Supplementary Note: Sequence changes in a two-helix minibinder against a DUF1851 domain-containing protein

The site considered here poses a mixed chemical problem. Leucines on a target helix offer a greasy surface, but threonines, a histidine, a tyrosine and glycine-rich loops surround them, so a binder must bury nonpolar area without leaving polar groups unsatisfied. The target is the DUF1851 domain-containing protein from Hymenobacter sp., and the binder is a 64-residue minibinder. Structures and outcomes alike are computed by a prediction model; no binding has been measured.

Target sequence: MKDFLAAYHPEPTAAIAPTQLAQYQSALPAEVLTLWQEHGFCQFNGGLLRLVDPALYRPALTQWLGGERPHYVPFALSAFGDLFYYRRLTETDADVCLLDPHYRRVATCAWSAADFFTDYLLDEEVREDVLRESLAEEAKAALGPLAPNEIFCFTPALALGGAEELAYLTKGDAPTHLQLLFGLIQ
Starting binder sequence: MLSPEEFEELYIKLKKLVDEMEELHKRLREAIERGDREAVEEILRKIEEVRKKYAEIHSKYFSR

This is the structural model for those sequences.
């Protein structure tokens, strides 16, 4: 976690109530719970990555996965709406997955929360290709900082003939945008 | 946060542009196959106009 926090500088965006923290004690990994205790729901590097309230994103996750997944917990969001979720498969097996709304696909990011924060998120190809760090810096400079739960939206969506171009980025509410994309991308 | 009514309005407007974009991409592929460079350039301009309109509508609903 030292290497993660050296690369990802936390900025608190909202406090977590003690009842929220208690709710997730057995549902989320220690790495996430510790970050929540120390920084709350927070953003990193101007919104490149956010730790989010799972309750705001569970409806989107349920919709995109085609059903309720009680042991899947969304906890992090990229500047462009990629949704990371913790997937508990057994009492001892859990991994971290990505819901990619841009191409309607899912992928396993890491085989543990520890590897997610210490390997996956520190990988230069992940930072540039998954988180789109260079484009996020350009978008922040041109459009201003992201509010909590706000993302840079590709307009139109990439799967619908859009392009990763600054001129066609807008800002929007992430939960609402995920719902919109689900309807528009078949 | 959009109301259900605002969300439906946005969806309908954007879906119309998505359908237009699909038609333009079909026309683009046909123009490329026949080697009609003037048609390709005109269709690319129309695609760009649809992208701008999509972005304007999206921003209007999300920036308020």
């Amino acid at each position: 976690m030292k290497d993660f926090l050296a690369a990802y500088h936390p900025e608190p965006t909202a406090a977590i109530a003690p009842t929220q923290l208690a709710q997730y004690q057995s549902a989320l990994p220690a790495e996430v719970l510790t970050l929540w205790q120390e920084h709350g729901f927070c953003q990193f590097n101007g919104g490149l990555l956010r730790l989010v309230d799972p309750a705001l994103y569970r409806p989107a996750l349920t919709q995109w996965l085609g059903g309720e997944r009680p042991h899947y917990v969304p906890f992090a969001l990229s500047a462009f709406g990629d949704l990371f979720y913790y997937r508990r498969l057994t009492e001892t097996d859990a991994d971290v997955c990505l819901l990619d709304p841009h191409y309607r696909r899912v992928a396993t990011c890491a085989w543990s929360a520890a590897d997610f924060f210490t390997d996956y998120l520190l990988d230069e190809e992940v930072r540039e290709d998954v988180l789109r760090e260079s484009l996020a810096e350009e978008a922040k400079a041109a459009l201003g900082p992201l509010a909590p739960n706000e993302i840079f939206c590709f307009t139109p969506a990439l799967a619908l003939g859009g392009a990763e171009e600054l001129a066609y980025l807008t800002k929007g509410d992430a939960p609402t945008h995920l719902q919109l994309l689900f309807g528009l991308i078949q | 946060m959009l109301s259900p009514e605002e969300f439906e309005e946005l969806y309908i407007k954007l879906k119309k542009l998505v359908d237009e974009m699909e038609e333009l991409h079909k026309r683009l592929r046909e123009a490329i196959e026949r080697g009609d460079r003037e048609a390709v350039e005109e269709i690319l301009r129309k695609i760009e106009e649809v992208r701008k309109k999509y972005a304007e509508i999206h921003s209007k609903y999300f920036s308020r």

In the starting model, binder helix 1 lays F7, L10, Y11 and L14 along the target helix bearing T176, L180 and L184, while V18 reaches L160. Binder helix 2 places E48 and R51 near Y168, Y54 against T155 and P156, H58 among C153, T155 and H177, and F62 over G172, D173 and T176. Each mutant below is compared with the parent sequence, meaning the best design so far.

1. The first mutant combines E48Q, K52R and F62K, all on helix 2. Predicted call: binding is reduced, by a large margin. In the parent sequence, E48 hydrogen-bonds to target Y168, K52 has no steady contact, and F62 packs against G172, D173 and T176. The model finds no reliable placement for the mutant, so its new contacts are unknown. Replacing a nonpolar ring with a charged lysine at position 62 plausibly contributes, but the three mutations are not separated. The parent sequence is unchanged.

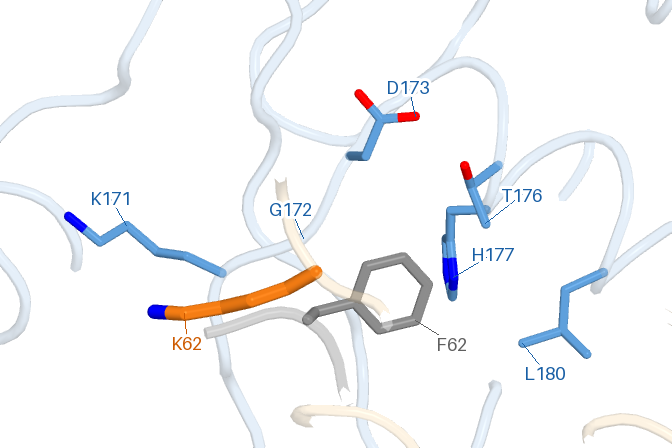
Close-up of F62K, with the old side chain in gray, the new one in orange and target residues K171, G172, D173, T176, H177 and L180 in blue. Throughout, dashed lines are the polar contacts of just the one model drawn; the text follows the consensus of the predictions, so the two can differ.

2. Once F7W is made, the binder is predicted to grip the target more loosely than the parent sequence does. On helix 1, F7 packs against target T176, Q179 and L180. The tryptophan mutant has no trustworthy modelled pose, so its contacts cannot be read. Both side chains are aromatic; the larger size of tryptophan may be what this spot accommodates poorly. F7 is kept.

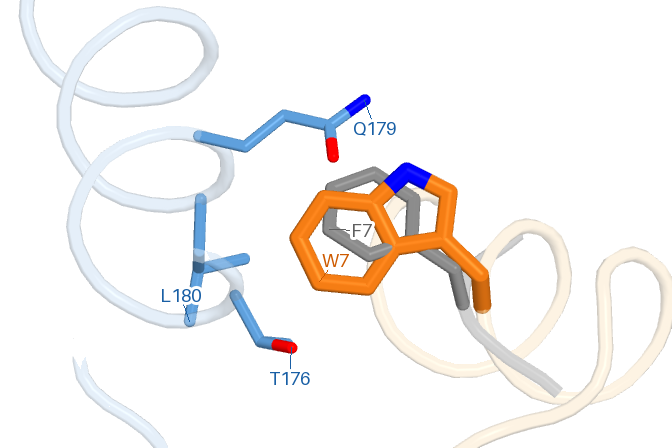
Close-up of F7W beside target residues T176, Q179 and L180.

3. Predicted affinity for the target after Y11F: improved. Y11, on helix 1, packs against target L180, G183 and L184 and hydrogen-bonds to the backbone of G183. F11 keeps all three packing contacts and gives up the hydrogen bond. A likely reason is that the less polar ring suits this leucine-lined surface better, enough to outweigh the lost bond. Y11F enters the parent sequence.

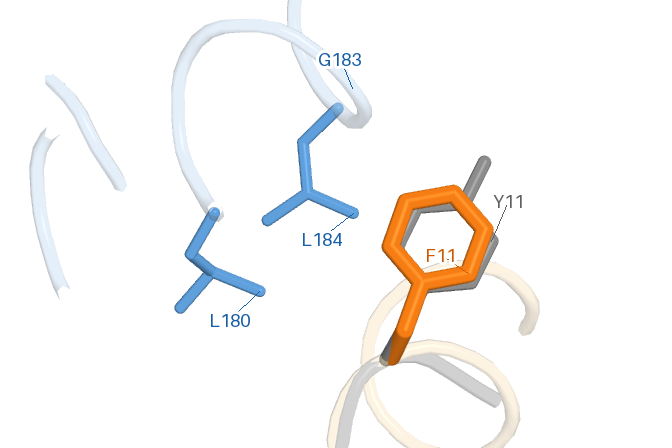
Close-up of Y11F beside target residues L180, G183 and L184.

4. What the mutant with F7Y, L10D, E48N and A55S does to predicted binding, relative to the parent sequence, is reduce it, and severely. Before the change, F7 packs against target T176, Q179 and L180, L10 lightly touches L180, E48 bonds to and packs against Y168, and A55 sits at the margin near T155 and T170. No dependable pose emerges afterwards. Placing a negative charge at position 10, close to a leucine, is a plausible cost, though four simultaneous mutations leave the blame unassigned. None is carried forward.

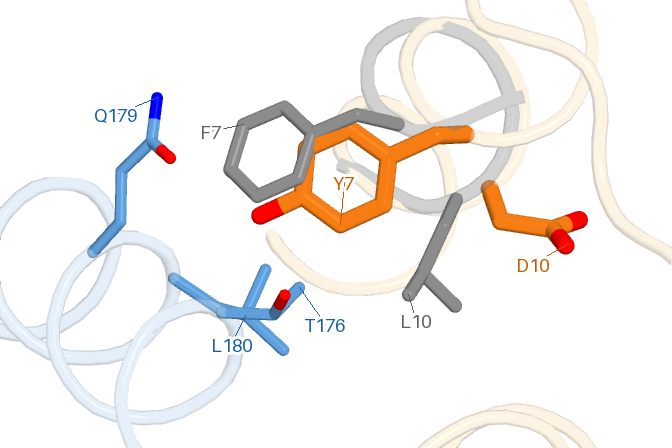
Close-up of F7Y and L10D, laid onto the earlier design's pose, with target residues T176, Q179 and L180.

5. Owing to F11V, the modelled complex weakens greatly. In the parent sequence, F11 covers target L180, G183 and L184. Valine is also nonpolar but much smaller and has no ring, so it probably cannot fill the same space; the model gives no clear pose in which to check this. F11 stays.

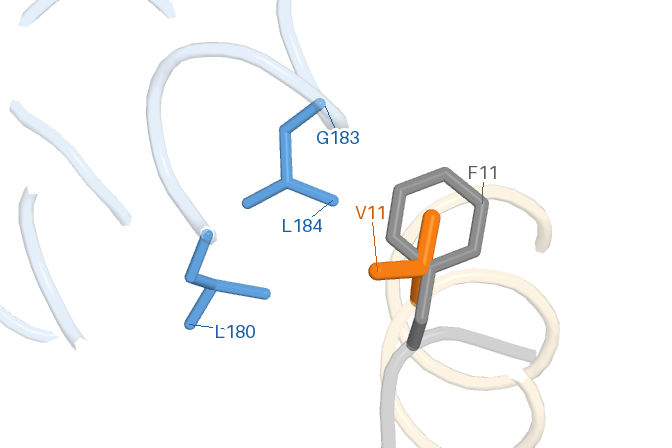
Close-up of F11V beside target residues L180, G183 and L184.

6. Against the target, the H25Q mutant is predicted to perform better than the parent sequence. Position 25 lies on helix 1 at the edge of the interface. H25 only grazes target G161, and Q25 makes similarly light contact with L160 and G161. So small a change in contacts does not explain the gain. H25Q is carried forward.

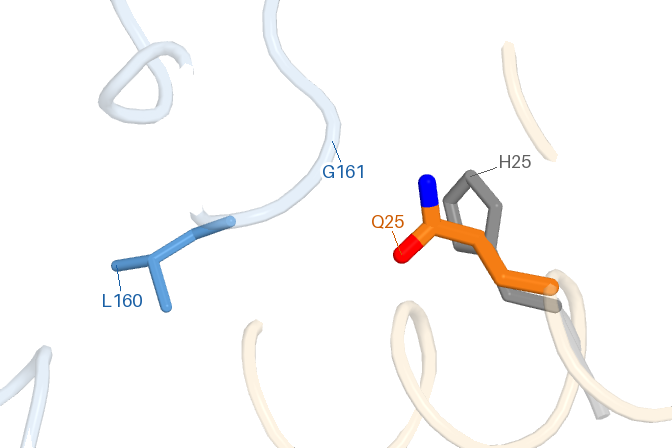
Close-up of H25Q beside target residues L160 and G161.

7. The next mutant joins K52R, H58Y and F62M on helix 2. Predicted call: binding is enhanced. R52 keeps the marginal contact that K52 has with target Y168. H58 packs against C153, T155 and H177 and hydrogen-bonds to T170 and H177; Y58 adds packing on T170 and L180 and retains only the bond to H177. M62 covers G172 and T176, as F62 does. The broader contact of Y58 may help, but the mutations are not separated here. All three join the parent sequence.

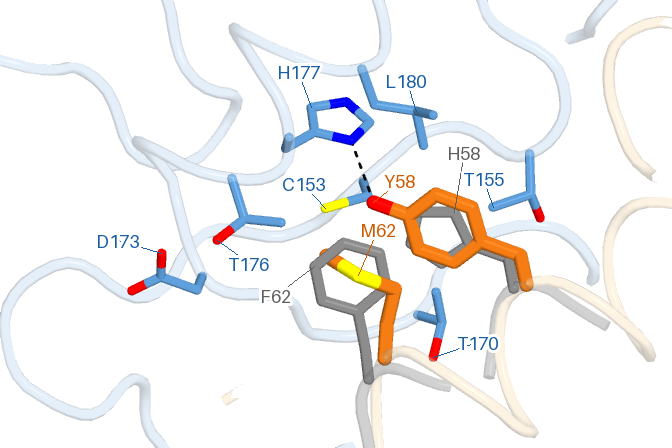
Close-up of H58Y and F62M beside target residues C153, T155, T170, D173, T176, H177 and L180.

8. Once M62G is made, the binder is expected to grip the target far more loosely than the parent sequence does. M62, near the end of helix 2, packs against target G172 and T176. Glycine has no side chain to replace that contact, and the model shows no steady one. Loss of nonpolar bulk is the simplest explanation. M62 is retained.

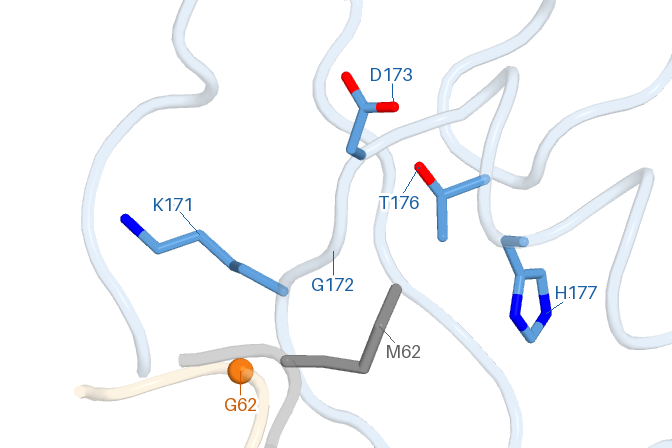
Close-up of M62G beside target residues K171, G172, D173, T176 and H177.

9. Predicted affinity for the target after L10K: greatly reduced. L10 packs against target L180 from helix 1. Lysine puts a positive charge where a nonpolar side chain meets a leucine, which is probably unfavorable; no reliable pose is available to show where K10 goes. L10 remains in the parent sequence.

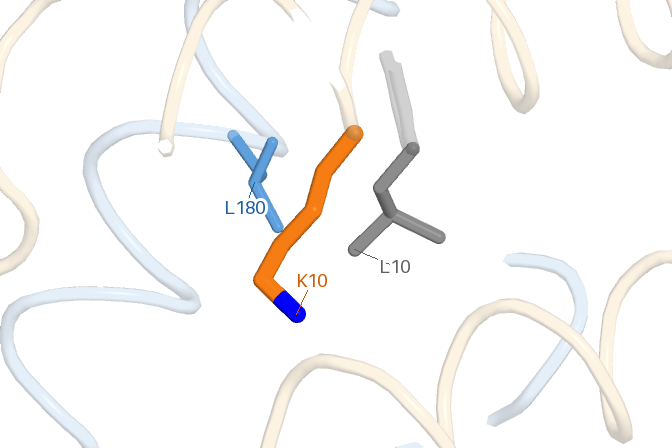
Close-up of L10K beside target residue L180.

10. What the I43V mutant does to predicted binding, relative to the parent sequence, is essentially nothing. Position 43 is on helix 2, and neither isoleucine nor valine has a steady contact with the target. The exchange trades one nonpolar side chain for a slightly smaller one away from the interface, which fits the flat result. I43 is kept.

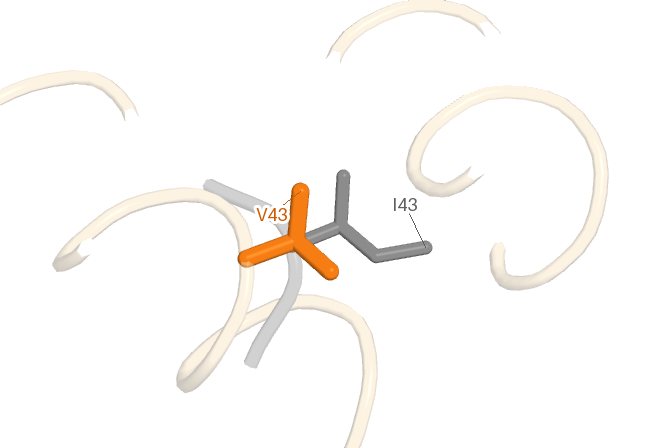
Close-up of I43V, where no target residue is close enough to be drawn.

11. Owing to F7L, F11W, K15M and A55Y together, the modelled complex weakens greatly. L7 still packs against target Q179 and L180 but loses T176. W11 keeps L180, G183 and L184 and adds a hydrogen bond to the backbone of G183. M15 holds the packing on L184 that K15 has, Y55 gains packing on Y168, and S59 gains a hydrogen bond to T170. Most contacts are thus kept or increased, and they do not account for so large a loss. The parent sequence stands.

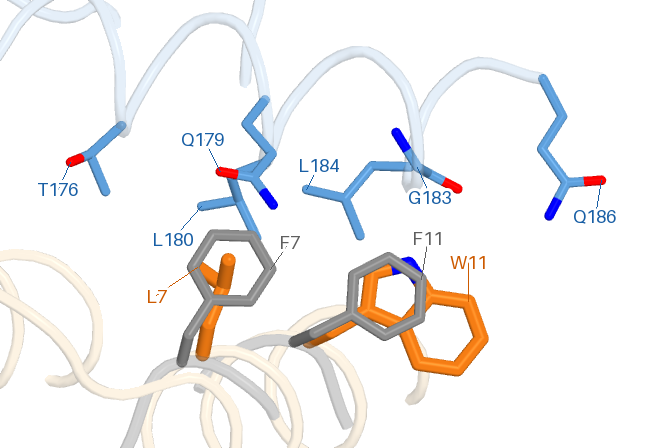
Close-up of F7L and F11W beside target residues T176, Q179, L180, G183, L184 and Q186.

12. Against the target, the mutant with M21L, Q25Y, E48M and S59D is predicted to perform worse than the parent sequence. M21 packs against target G161, whereas L21 only skims L160. Y25 stays marginal. M48 loses the hydrogen bond that E48 makes to Y168, and R51 no longer packs on that tyrosine. D59 gains both a bond and packing at T170. The loss of polar pairing at Y168 may matter, but the mutations are not separated. None is adopted.

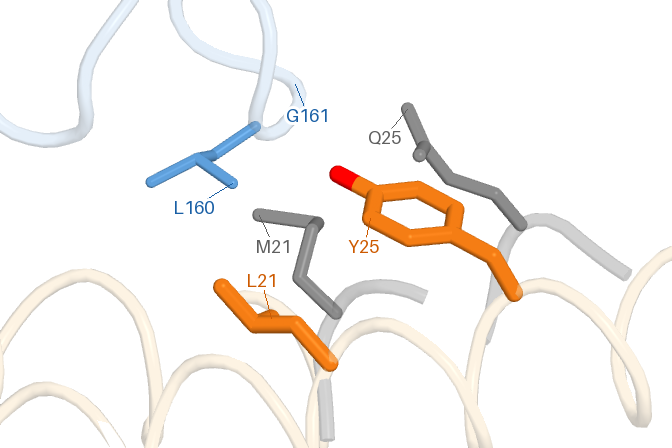
Close-up of M21L and Q25Y beside target residues L160 and G161.

13. The mutant here is Y58H, which restores the starting residue. Predicted call: binding is about the same. Y58 packs against target C153, T155, T170, H177 and L180 and bonds to H177. H58 drops the packing on T170 and L180 but hydrogen-bonds to T170 as well as H177. Both are aromatic and can hydrogen-bond, which may be why they are interchangeable. Y58 is kept.

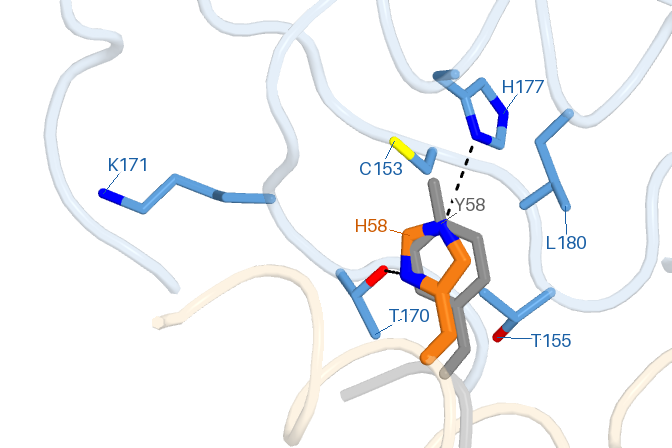
Close-up of Y58H beside target residues C153, T155, T170, K171, H177 and L180.

14. Once L10V, M21L, E22R and L44K are made, the binder is predicted to grip the target more tightly than the parent sequence does. V10 makes lighter contact with target L180 than L10 does. L21 packs on P156 where M21 packs on G161, R22 comes near L160, L184 and I185, and K44 stays clear of the target. Elsewhere L2 gains T176, Y54 gains L160 and S59 bonds to T170, while M62 loses G172. No single mutation can be credited. All four enter the parent sequence.

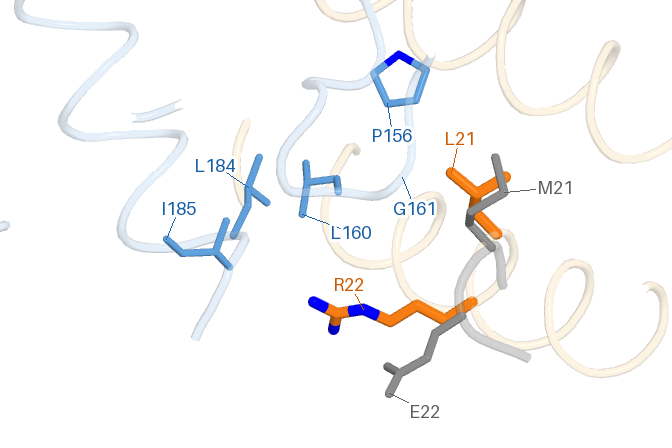
Close-up of M21L and E22R beside target residues P156, L160, G161, L184 and I185.

15. Predicted affinity for the target after F7L: reduced. L7 keeps the packing of F7 on target Q179 and L180 but loses T176. L2 also leaves T176, Y54 leaves L160, and S59 loses its bond to T170; Q25 gains one to the backbone of L160. Leucine is nonpolar but lacks the flat ring, which probably leaves T176 less well covered. F7 is kept.

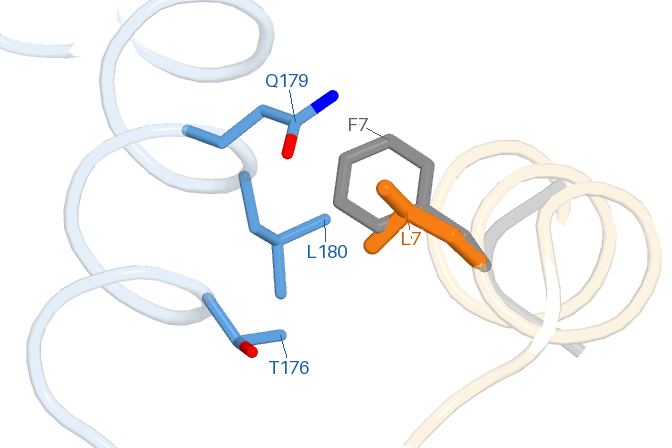
Close-up of F7L beside target residues T176, Q179 and L180.

16. What the R51Q mutant does to predicted binding, relative to the parent sequence, is reduce it. R51, on helix 2, packs against target P156 and Y168; the shorter Q51 keeps only P156. S59 also loses its bond to T170, while V18 gains L184 and Q25 bonds to the backbone of L160. The reach of arginine to Y168 is likely part of its value. R51 stays.

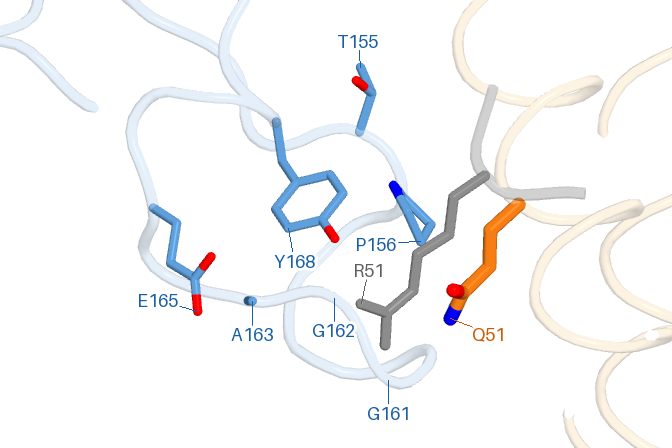
Close-up of R51Q beside target residues T155, P156, G161, G162, A163, E165 and Y168.

The overall best is therefore the parent sequence left by the mutant with L10V, M21L, E22R and L44K. It also carries Y11F, H25Q, K52R, H58Y and F62M, and is predicted to bind far better than the starting design.

Final binder sequence: MLSPEEFEEVFIKLKKLVDELRELQKRLREAIERGDREAVEEIKRKIEEVRRKYAEIYSKYMSR

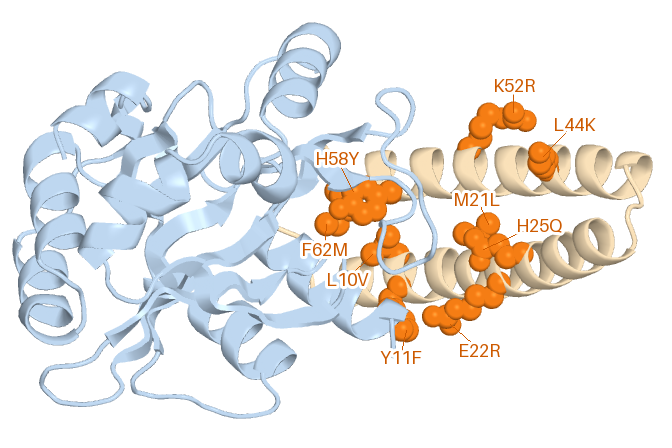
The whole final complex, with the target in pale blue, the binder in pale orange and side chains that differ from the start as orange spheres.

What this target wants from a binder, as far as the predictions favor anything, is first a nonpolar, aromatic strip on helix 1. Phenylalanine is the best residue tried at position 7, over T176, Q179 and L180: tryptophan and leucine each fare worse alone. Phenylalanine also leads at position 11, over L180, G183 and L184, where tyrosine is weaker and valine much weaker. Position 10 should avoid lysine; valine is tolerated within an improving set, and aspartate appears only in a failing one.

On helix 2, position 62 needs nonpolar bulk near T176: glycine is strongly disfavored, and methionine arrives in an improving set. Position 58 accepts tyrosine or histidine equally, beside H177. Arginine at 51 is preferred over glutamine next to P156 and Y168. Glutamate at 48 bonds to Y168, and every replacement tried falls in a losing combination, so its own worth remains likely but unproven. At the edge, glutamine at 25 is favored over histidine for reasons the contacts do not reveal. M21L appears in both a losing and a winning set, so its effect is open. The main things to avoid are charge against the leucines and lost bulk at positions 11 and 62.